# Shaping a nanobody against a YgdI/YgdR family lipoprotein

The target is a YgdI/YgdR family lipoprotein from Limisphaerales, or possibly one domain of it.

Target sequence: MKHFLALTALLGLMVLGAGCSRYQITLTNGNVVTAKSKPKLDPATDHYHFKDATGKEVWIPSMRIRSIEAK

The site lies mostly on beta strands and mixes hydrophobic, polar and charged side chains. The binder is a nanobody, whose three variable loops are called CDR1, CDR2 and CDR3.

Starting sequence: EVQLVESGGGLVQAGDSLRLSCTASGRTSSNYAMAWFRQAPGKEREFVSVINWSGDITDYADSVRGRFSISADSAKNTVYLQMNSLKPEDTAVYYCAVDTYFNDYYSRPAKNYDHWGQGTQVTVSS

Predicted complex (target, then binder):
Amino acid sequence: MKHFLALTALLGLMVLGAGCSRYQITLTNGNVVTAKSKPKLDPATDHYHFKDATGKEVWIPSMRIRSIEAK
Amino acid sequence: EVQLVESGGGLVQAGDSLRLSCTASGRTSSNYAMAWFRQAPGKEREFVSVINWSGDITDYADSVRGRFSISADSAKNTVYLQMNSLKPEDTAVYYCAVDTYFNDYYSRPAKNYDHWGQGTQVTVSS
């Protein structure tokens, strides 16, 4: 119990501490997209919206995303 | 090299329907997105709808969601915009656009589209 609470608090701190504005998005087809803004979910479409590495605004359906990792 | 031809515009009354078509010709990839934009006099060009070529990714501007429907016929290299319950506010020149670098995602800003049609006028009288 204490180790789970400590691990949860540490993971929360690590997420906050990883606040450099880059995210790695791994797609279900294996492709990787770099986002330079935090991906935001649009509830109307279930699509994530972000700026890619070149600053282009893009949308990806959530069903095509395998993982989003802060880098 | 990619050419886009819109058709199906016209003058209709409020509440009517219209179907726009956009046919692509020239060299095409099998993996790009096609979008509709519109521009009313004195206003900026605005996003209307987008579809990827396989038809499983679609999006709409909030002002048309529920009234407009986008679809694709890949055998004819054609995208359709079915516009129902038309309002005078829908009056604009409608443009078809394509983003030939689009693989896994789509974009809404017009600056991200690299090929454009000449436009087709839609006028909705009250």
């Amino acid at each position: 119990m204490k180790h789970f609470l400590a691990l949860t608090a540490l993971l929360g701190l690590m997420v906050l501490g990883a606040g450099c504005s880059r995210y790695q998005i791994t797609l279900t087809n294996g492709n990787v997209v770099t986002a330079k803004s935090k991906p935001k979910l649009d509830p109307a479409t279930d699509h994530y919206h972000f700026k890619d590495a070149t600053g282009k605004e893009v949308w990806i359906p959530s069903m095509r995303i395998r993982s989003i990792e802060a880098k | 090299e990619v050419q886009l031809v819109e058709s199906g515009g016209g003058l209709v009354q409020a509440g009517d329907s219209l179907r726009l078509s956009c046919t692509a010709s020239g060299r095409t990839s099998s993996n790009y997105a096609m979008a509709w934009f519109r521009q009313a006099p004195g206003k900026e060009r605005e996003f209307v709808s987008v579809i990827n070529w396989s038809g499983d990714i679609t999006d709409y501007a909030d002002s048309v969601r529920g009234r407009f429907s986008i679809s694709a016929d890949s055998a004819k290299n054609t995208v359709y915009l079915q516009m129902n319950s038309l309002k005078p506010e829908d009056t604009a020149v409608y443009y078809c656009a394509v983003d030939t670098y689009f693989n896994d995602y789509y974009s809404r800003p017009a600056k991200n589209y690299d090929h454009w049609g000449q436009g087709t006028q839609v006028t909705v009288s009250s």

Numbering runs sequentially along each chain and follows no antibody scheme. At the start, the binder's CDR3 lies along the target strand carrying Trp59, while CDR2 meets the target's Pro61 and Arg64. Every structure and binding outcome here is computed, with none measured. Each variant is made from the best design so far and compared with it.

## CDR2 and the strand beside CDR3

What happens with Asn52Tyr, in the binder's CDR2?

Prediction: The variant is far less likely to bind, by the model. Asn52 only grazes the target's Arg64, and with tyrosine no reliable complex emerges. The ring may be too bulky for this position.

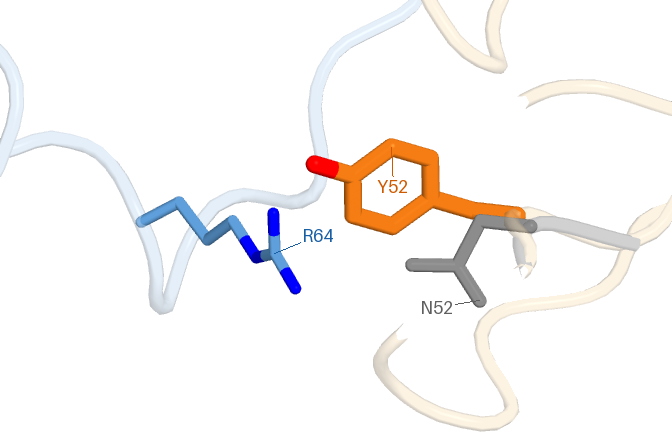
Asn52Tyr is laid onto the earlier pose, with the old side chain gray, the new one orange and target Arg64 blue. Dashes in these pictures mark polar contacts in a single prediction; some don't hold up in repeat predictions, and the text doesn't count them.

How does Pro109Arg, in CDR3, fare?

Prediction: Modelled affinity decreases. Pro109 rests against the target's Glu57 and Trp59, whereas the arginine variant cannot be placed with certainty. A compact, rigid ring probably suits this spot better than a long, flexible chain, despite the nearby negative charge.

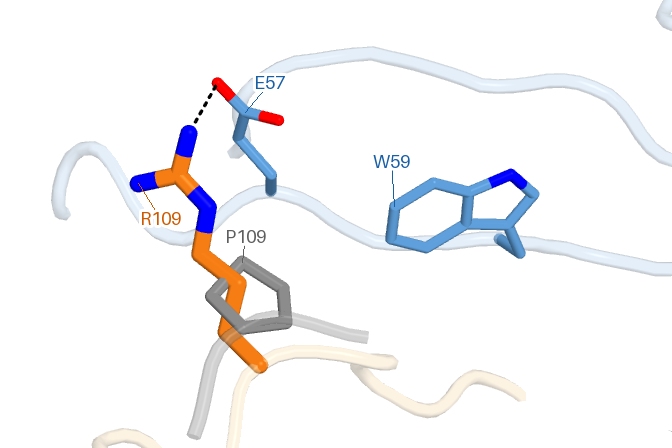
Pro109Arg is shown with target Glu57 and Trp59.

What about Ser107Lys, in the same loop?

Prediction: Computed binding is essentially unchanged. Serine's hydrogen bond to the backbone of target Glu57 gives way to lysine lying against target Val58. The binder also loses Asp99's salt bridge to target Lys56 and Pro109's contact with Glu57. The new packing may offset these losses, and the starting design stays.

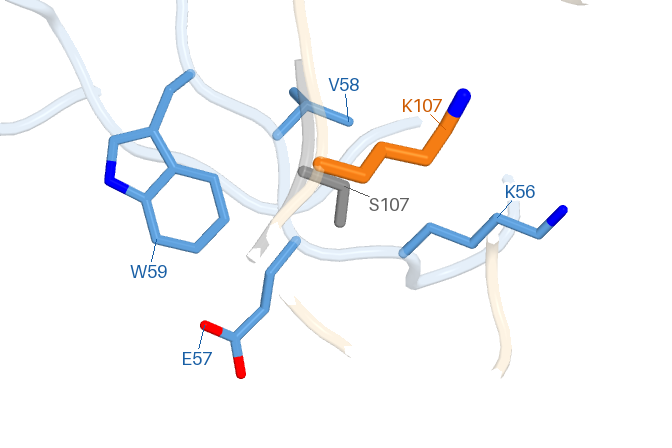
Ser107Lys is shown with target Lys56, Glu57, Val58 and Trp59.

What follows from Tyr101Asn/Asn103Ile, earlier in CDR3?

Prediction: Modelled binding is improved, and both substitutions are carried forward. Neither position touches the target steadily before or after, so contacts do not explain the gain. The loop's shape may be involved, but neither substitution can be credited alone.

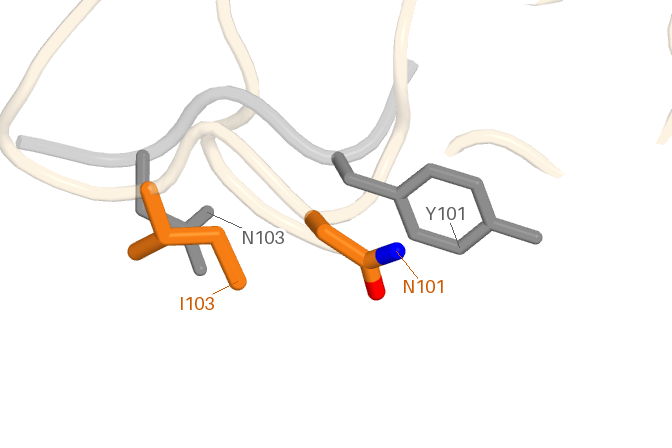
Tyr101Asn/Asn103Ile is shown with no target residue near enough to draw.

## Around the target's Trp59 and Pro61

What does Ile57His/Pro109Val do, altering both CDR2 and CDR3?

Prediction: Expected affinity decreases sharply. Ile57 leans on the target's Pro61 and Arg64; histidine keeps Pro61 but trades Arg64 for Met63. Valine retains proline's contact with target Glu57 but loses Trp59. Hydrogen bonds are gained from binder Asn112 to the Glu57 backbone and from binder Tyr105 to target Asp52, a starting bond that comes and goes. The lost packing may outweigh them.

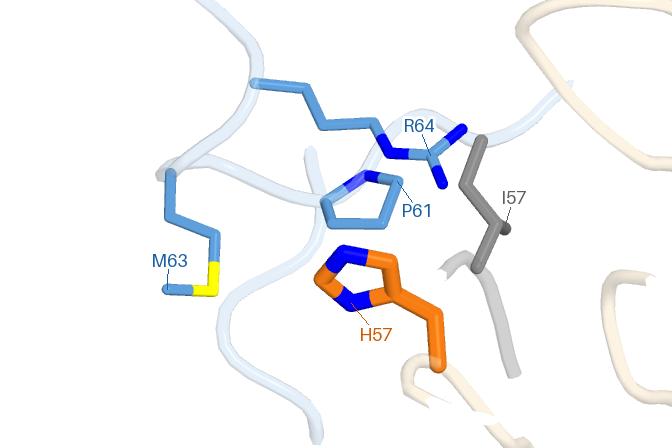
Ile57His is shown with target Pro61, Met63 and Arg64.

What if two CDR3 aromatics change, in Phe102Gln/Tyr106Met?

Prediction: Computed binding is greatly reduced, and the binder finds no dependable placement. Phe102 has no lasting target contact. Tyr106, however, lies against the target's His47 and Trp59, hydrogen-bonds to His47 and pairs backbone to backbone with Trp59. Losing its ring and hydroxyl is the likelier cause, though this variant does not isolate it.

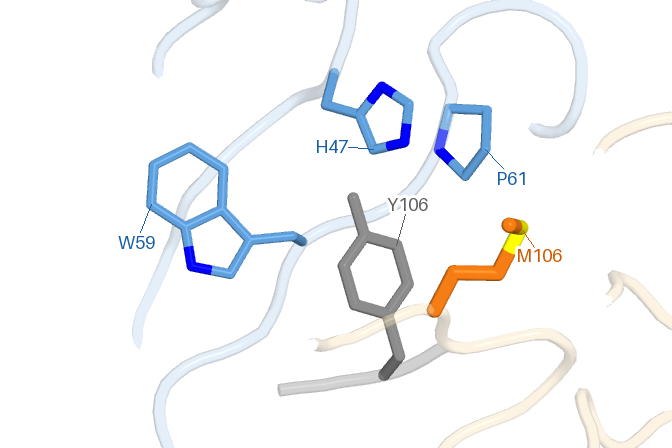
Tyr106Met is shown with target His47, Trp59 and Pro61.

And Ile57Thr/Tyr106Leu, spanning the two loops?

Prediction: By the model, this variant is much less likely to bind, and its pose is uncertain. Threonine offers less hydrophobic surface to the target's Pro61 and Arg64, while leucine has no ring or hydroxyl for His47 and Trp59. Either substitution, or both, could be responsible.

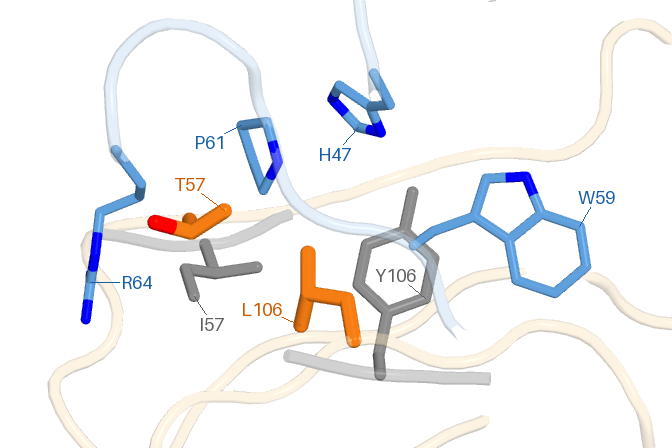
Ile57Thr/Tyr106Leu is laid onto the earlier pose beside target His47, Trp59, Pro61 and Arg64.

## Near the target's Asn29, Asn31 and Arg64

How does Asp56Glu/Asp104Pro, in CDR2 and CDR3, turn out?

Prediction: Modelled affinity decreases steeply. Asp56 forms a salt bridge with target Arg64, while Asp104 touches target Leu27 and hydrogen-bonds to Asn29 and Asn31. The variant yields no trustworthy complex. Glutamate keeps the charge at greater length, but proline removes the polar side chain and constrains the backbone.

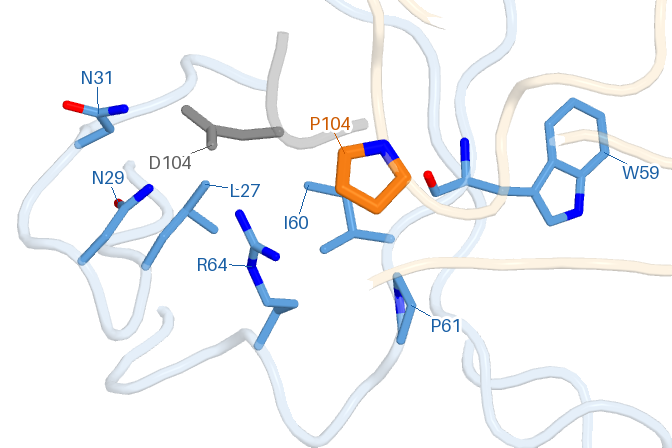
Asp104Pro is laid onto the earlier pose near target residues including Leu27, Asn29, Asn31 and Arg64.

What does Asp104Pro do alone?

Prediction: Computed binding is again greatly reduced, with no settled pose. This substitution is enough by itself, plausibly through lost bonds to the two target asparagines or a distorted loop. The effect of Asp56Glu remains unknown.

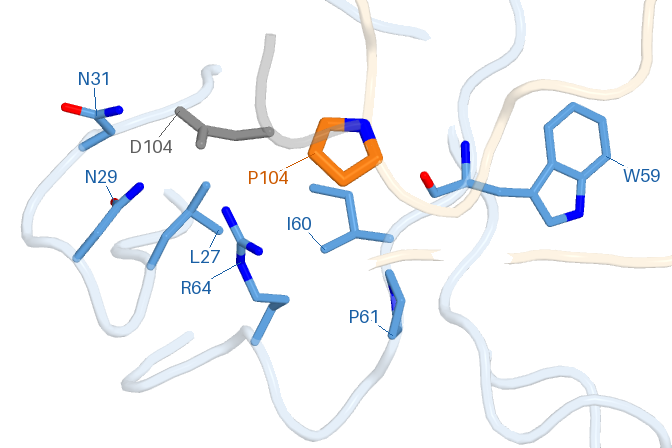
Asp104Pro is overlaid on the earlier pose, with target Leu27, Asn29 and Asn31 among its neighbours.

How does Asn52Tyr behave in CDR2 now that Tyr101Asn/Asn103Ile is present?

Prediction: The model again finds it far less likely to bind. Asparagine brushes target Arg64, and the tyrosine variant has no convincing placement. The same result in two backgrounds suggests that room here is limited.

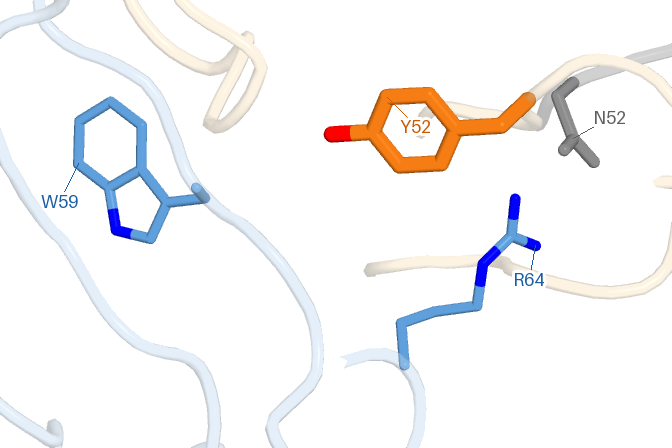
Asn52Tyr is laid onto the earlier pose beside target Trp59 and Arg64.

What about its CDR2 neighbour, Trp53Arg?

Prediction: Expected affinity increases, making this the best design so far. Neither side chain holds a steady target contact, but binder Tyr105 regains its hydrogen bond to target Asp52. The benefit of exchanging a large aromatic for a charged chain is presumably indirect.

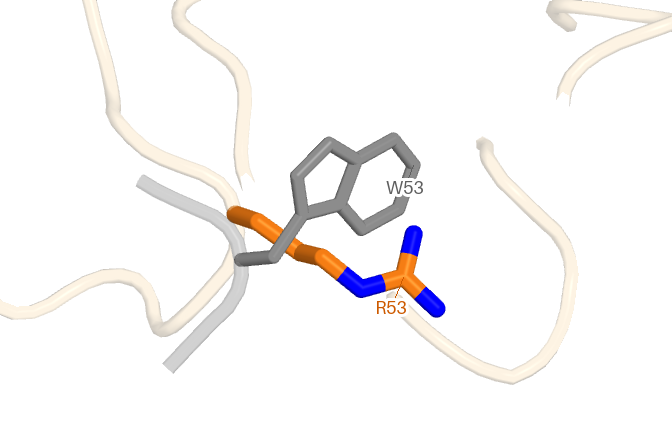
Trp53Arg is shown with no target residue within drawing range.

## The CDR3 contact surface and neighbouring CDR2

What comes of Tyr105His/Asn112Pro, both in CDR3?

Prediction: Modelled binding is strongly reduced. Tyr105 nestles against the target's Val33, Asp52, Val58 and Ile60 and hydrogen-bonds to Asp52, whereas histidine makes no stable contact. The binder adopts a different pose, with position 112 leaving target Lys56 for Thr45, His47 and Trp59. A lost anchor, a stiffened backbone or both may explain the shift.

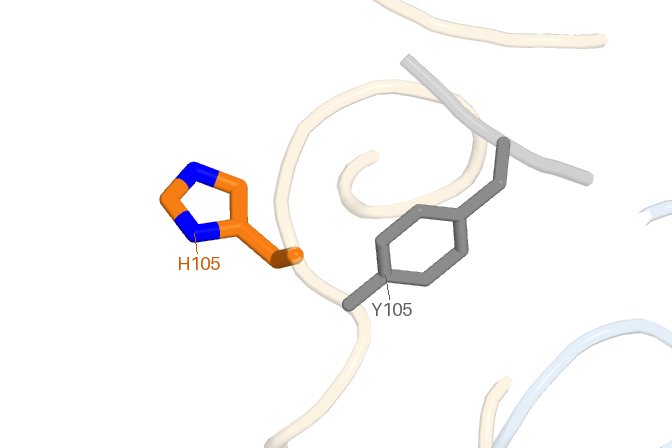
Tyr105His is shown with the old binder laid onto the new pose and no target residue close enough to draw.

What if a CDR3 acid becomes its amide, in Asp104Asn?

Prediction: Computed affinity decreases greatly. Asparagine still touches target Leu27 but loses the packing against Asn31 and the hydrogen bonds to Asn29 and Asn31. Since size hardly changes, the target's amides seem to prefer a carboxylate with two accepting oxygens, which proline also lacks.

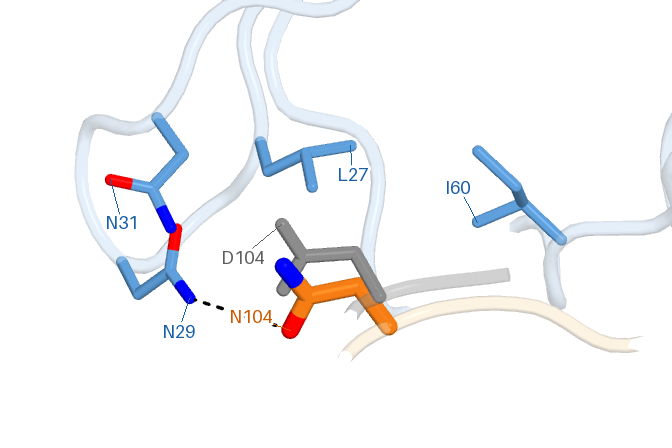
Asp104Asn is shown with target Leu27, Asn29, Asn31 and Ile60.

How does Ser107Thr, further along CDR3, compare?

Prediction: This variant is more likely to bind, by the model, and is carried forward. Threonine keeps the hydrogen bond to the backbone of target Glu57, while binder Asp99 loses its salt bridge to target Lys56. No new contact explains the gain, though the branched side chain may steady the loop.

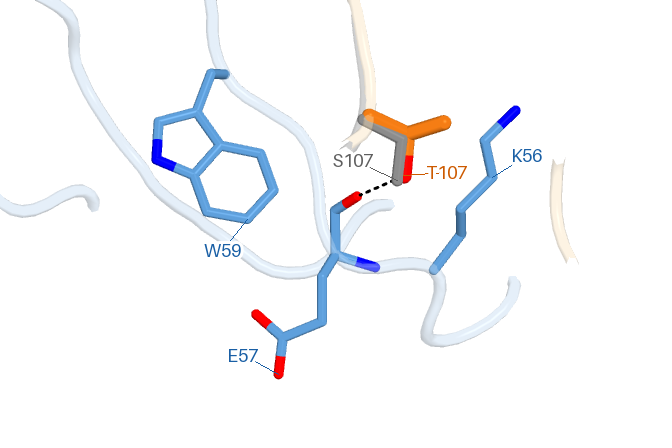
Ser107Thr is shown with target Lys56, Glu57 and Trp59.

What does Asp59Glu do in the binder's CDR2?

Prediction: Expected binding is much reduced. Aspartate only skims the target's Thr45 and Trp59, whereas glutamate presses against His47. Binder Asp99 recovers its bridge to target Lys56, but binder Asp104 loses its packing against target Asn31. The extra length may nudge the binder out of position.

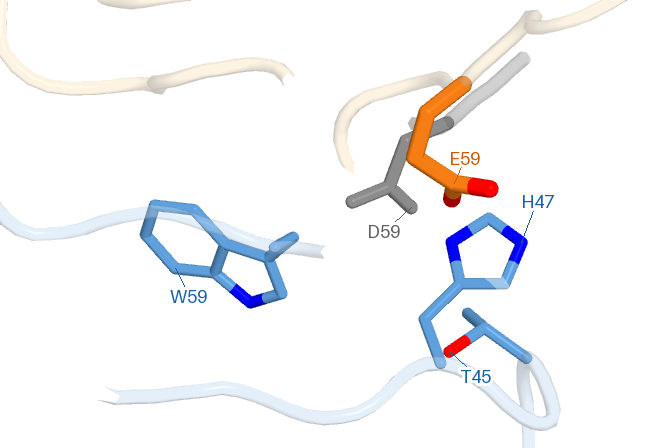
Asp59Glu is shown with target Thr45, His47 and Trp59.

What happens with Ile57Leu/Tyr105Asn, in CDR2 and CDR3?

Prediction: Modelled affinity decreases sharply, and no reliable pose is found. Asparagine probably cannot cover the target's Val33, Val58 and Ile60 while reaching Asp52 as tyrosine does. Leucine may also fit target Pro61 and Arg64 differently, so the blame cannot be divided.

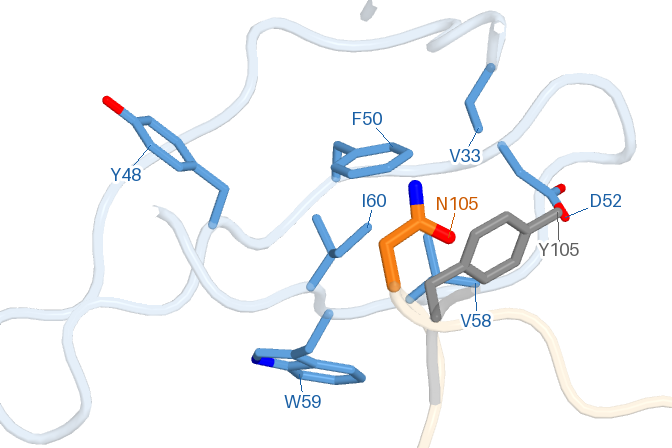
Tyr105Asn is laid onto the earlier pose among target residues including Val33, Asp52, Val58 and Ile60.

## The whole interface

The best design overall carries Trp53Arg/Tyr101Asn/Asn103Ile/Ser107Thr. Its predicted binding is greatly improved over the start, and its interface is modelled with confidence.

Final sequence: EVQLVESGGGLVQAGDSLRLSCTASGRTSSNYAMAWFRQAPGKEREFVSVINRSGDITDYADSVRGRFSISADSAKNTVYLQMNSLKPEDTAVYYCAVDTNFIDYYTRPAKNYDHWGQGTQVTVSS

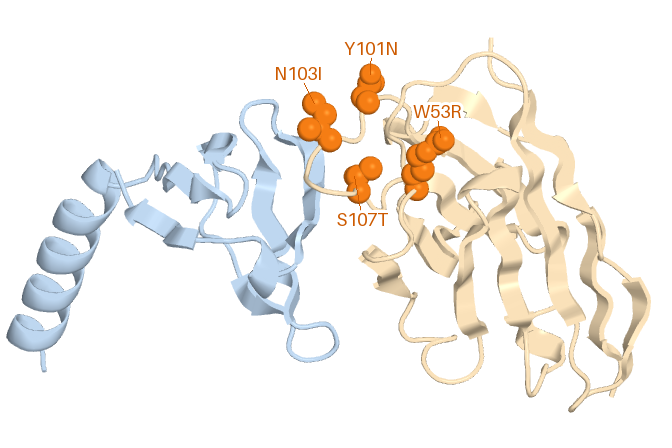
The final complex shows the target in pale blue and the binder in pale orange, with substituted side chains as orange spheres.

The predictions favor a binder built around three consecutive CDR3 residues. Asp104 offers a carboxylate to the target's Asn29 and Asn31. Tyr105 covers a hydrophobic patch and bonds to target Asp52, and Tyr106 engages target His47 and Trp59. The case for both tyrosines rests on their contacts and on paired substitutions.

Around this core, they favor threonine at binder position 107 for the target's backbone and compact proline at 109 against target Trp59. In CDR2, acidic Asp56 and hydrophobic Ile57 meet target Arg64, though neither is tested alone. The salt bridge from binder Asp99 appears dispensable.

Predicted gains come from positions without steady target contact, namely Arg53 and the Asn101/Ile103 pair, and from a small change that preserves a hydrogen bond. The predictions argue against tyrosine at binder position 52, a longer acid at 59, arginine at 109, and giving up the carboxylate at 104 or the tyrosines at 105 and 106.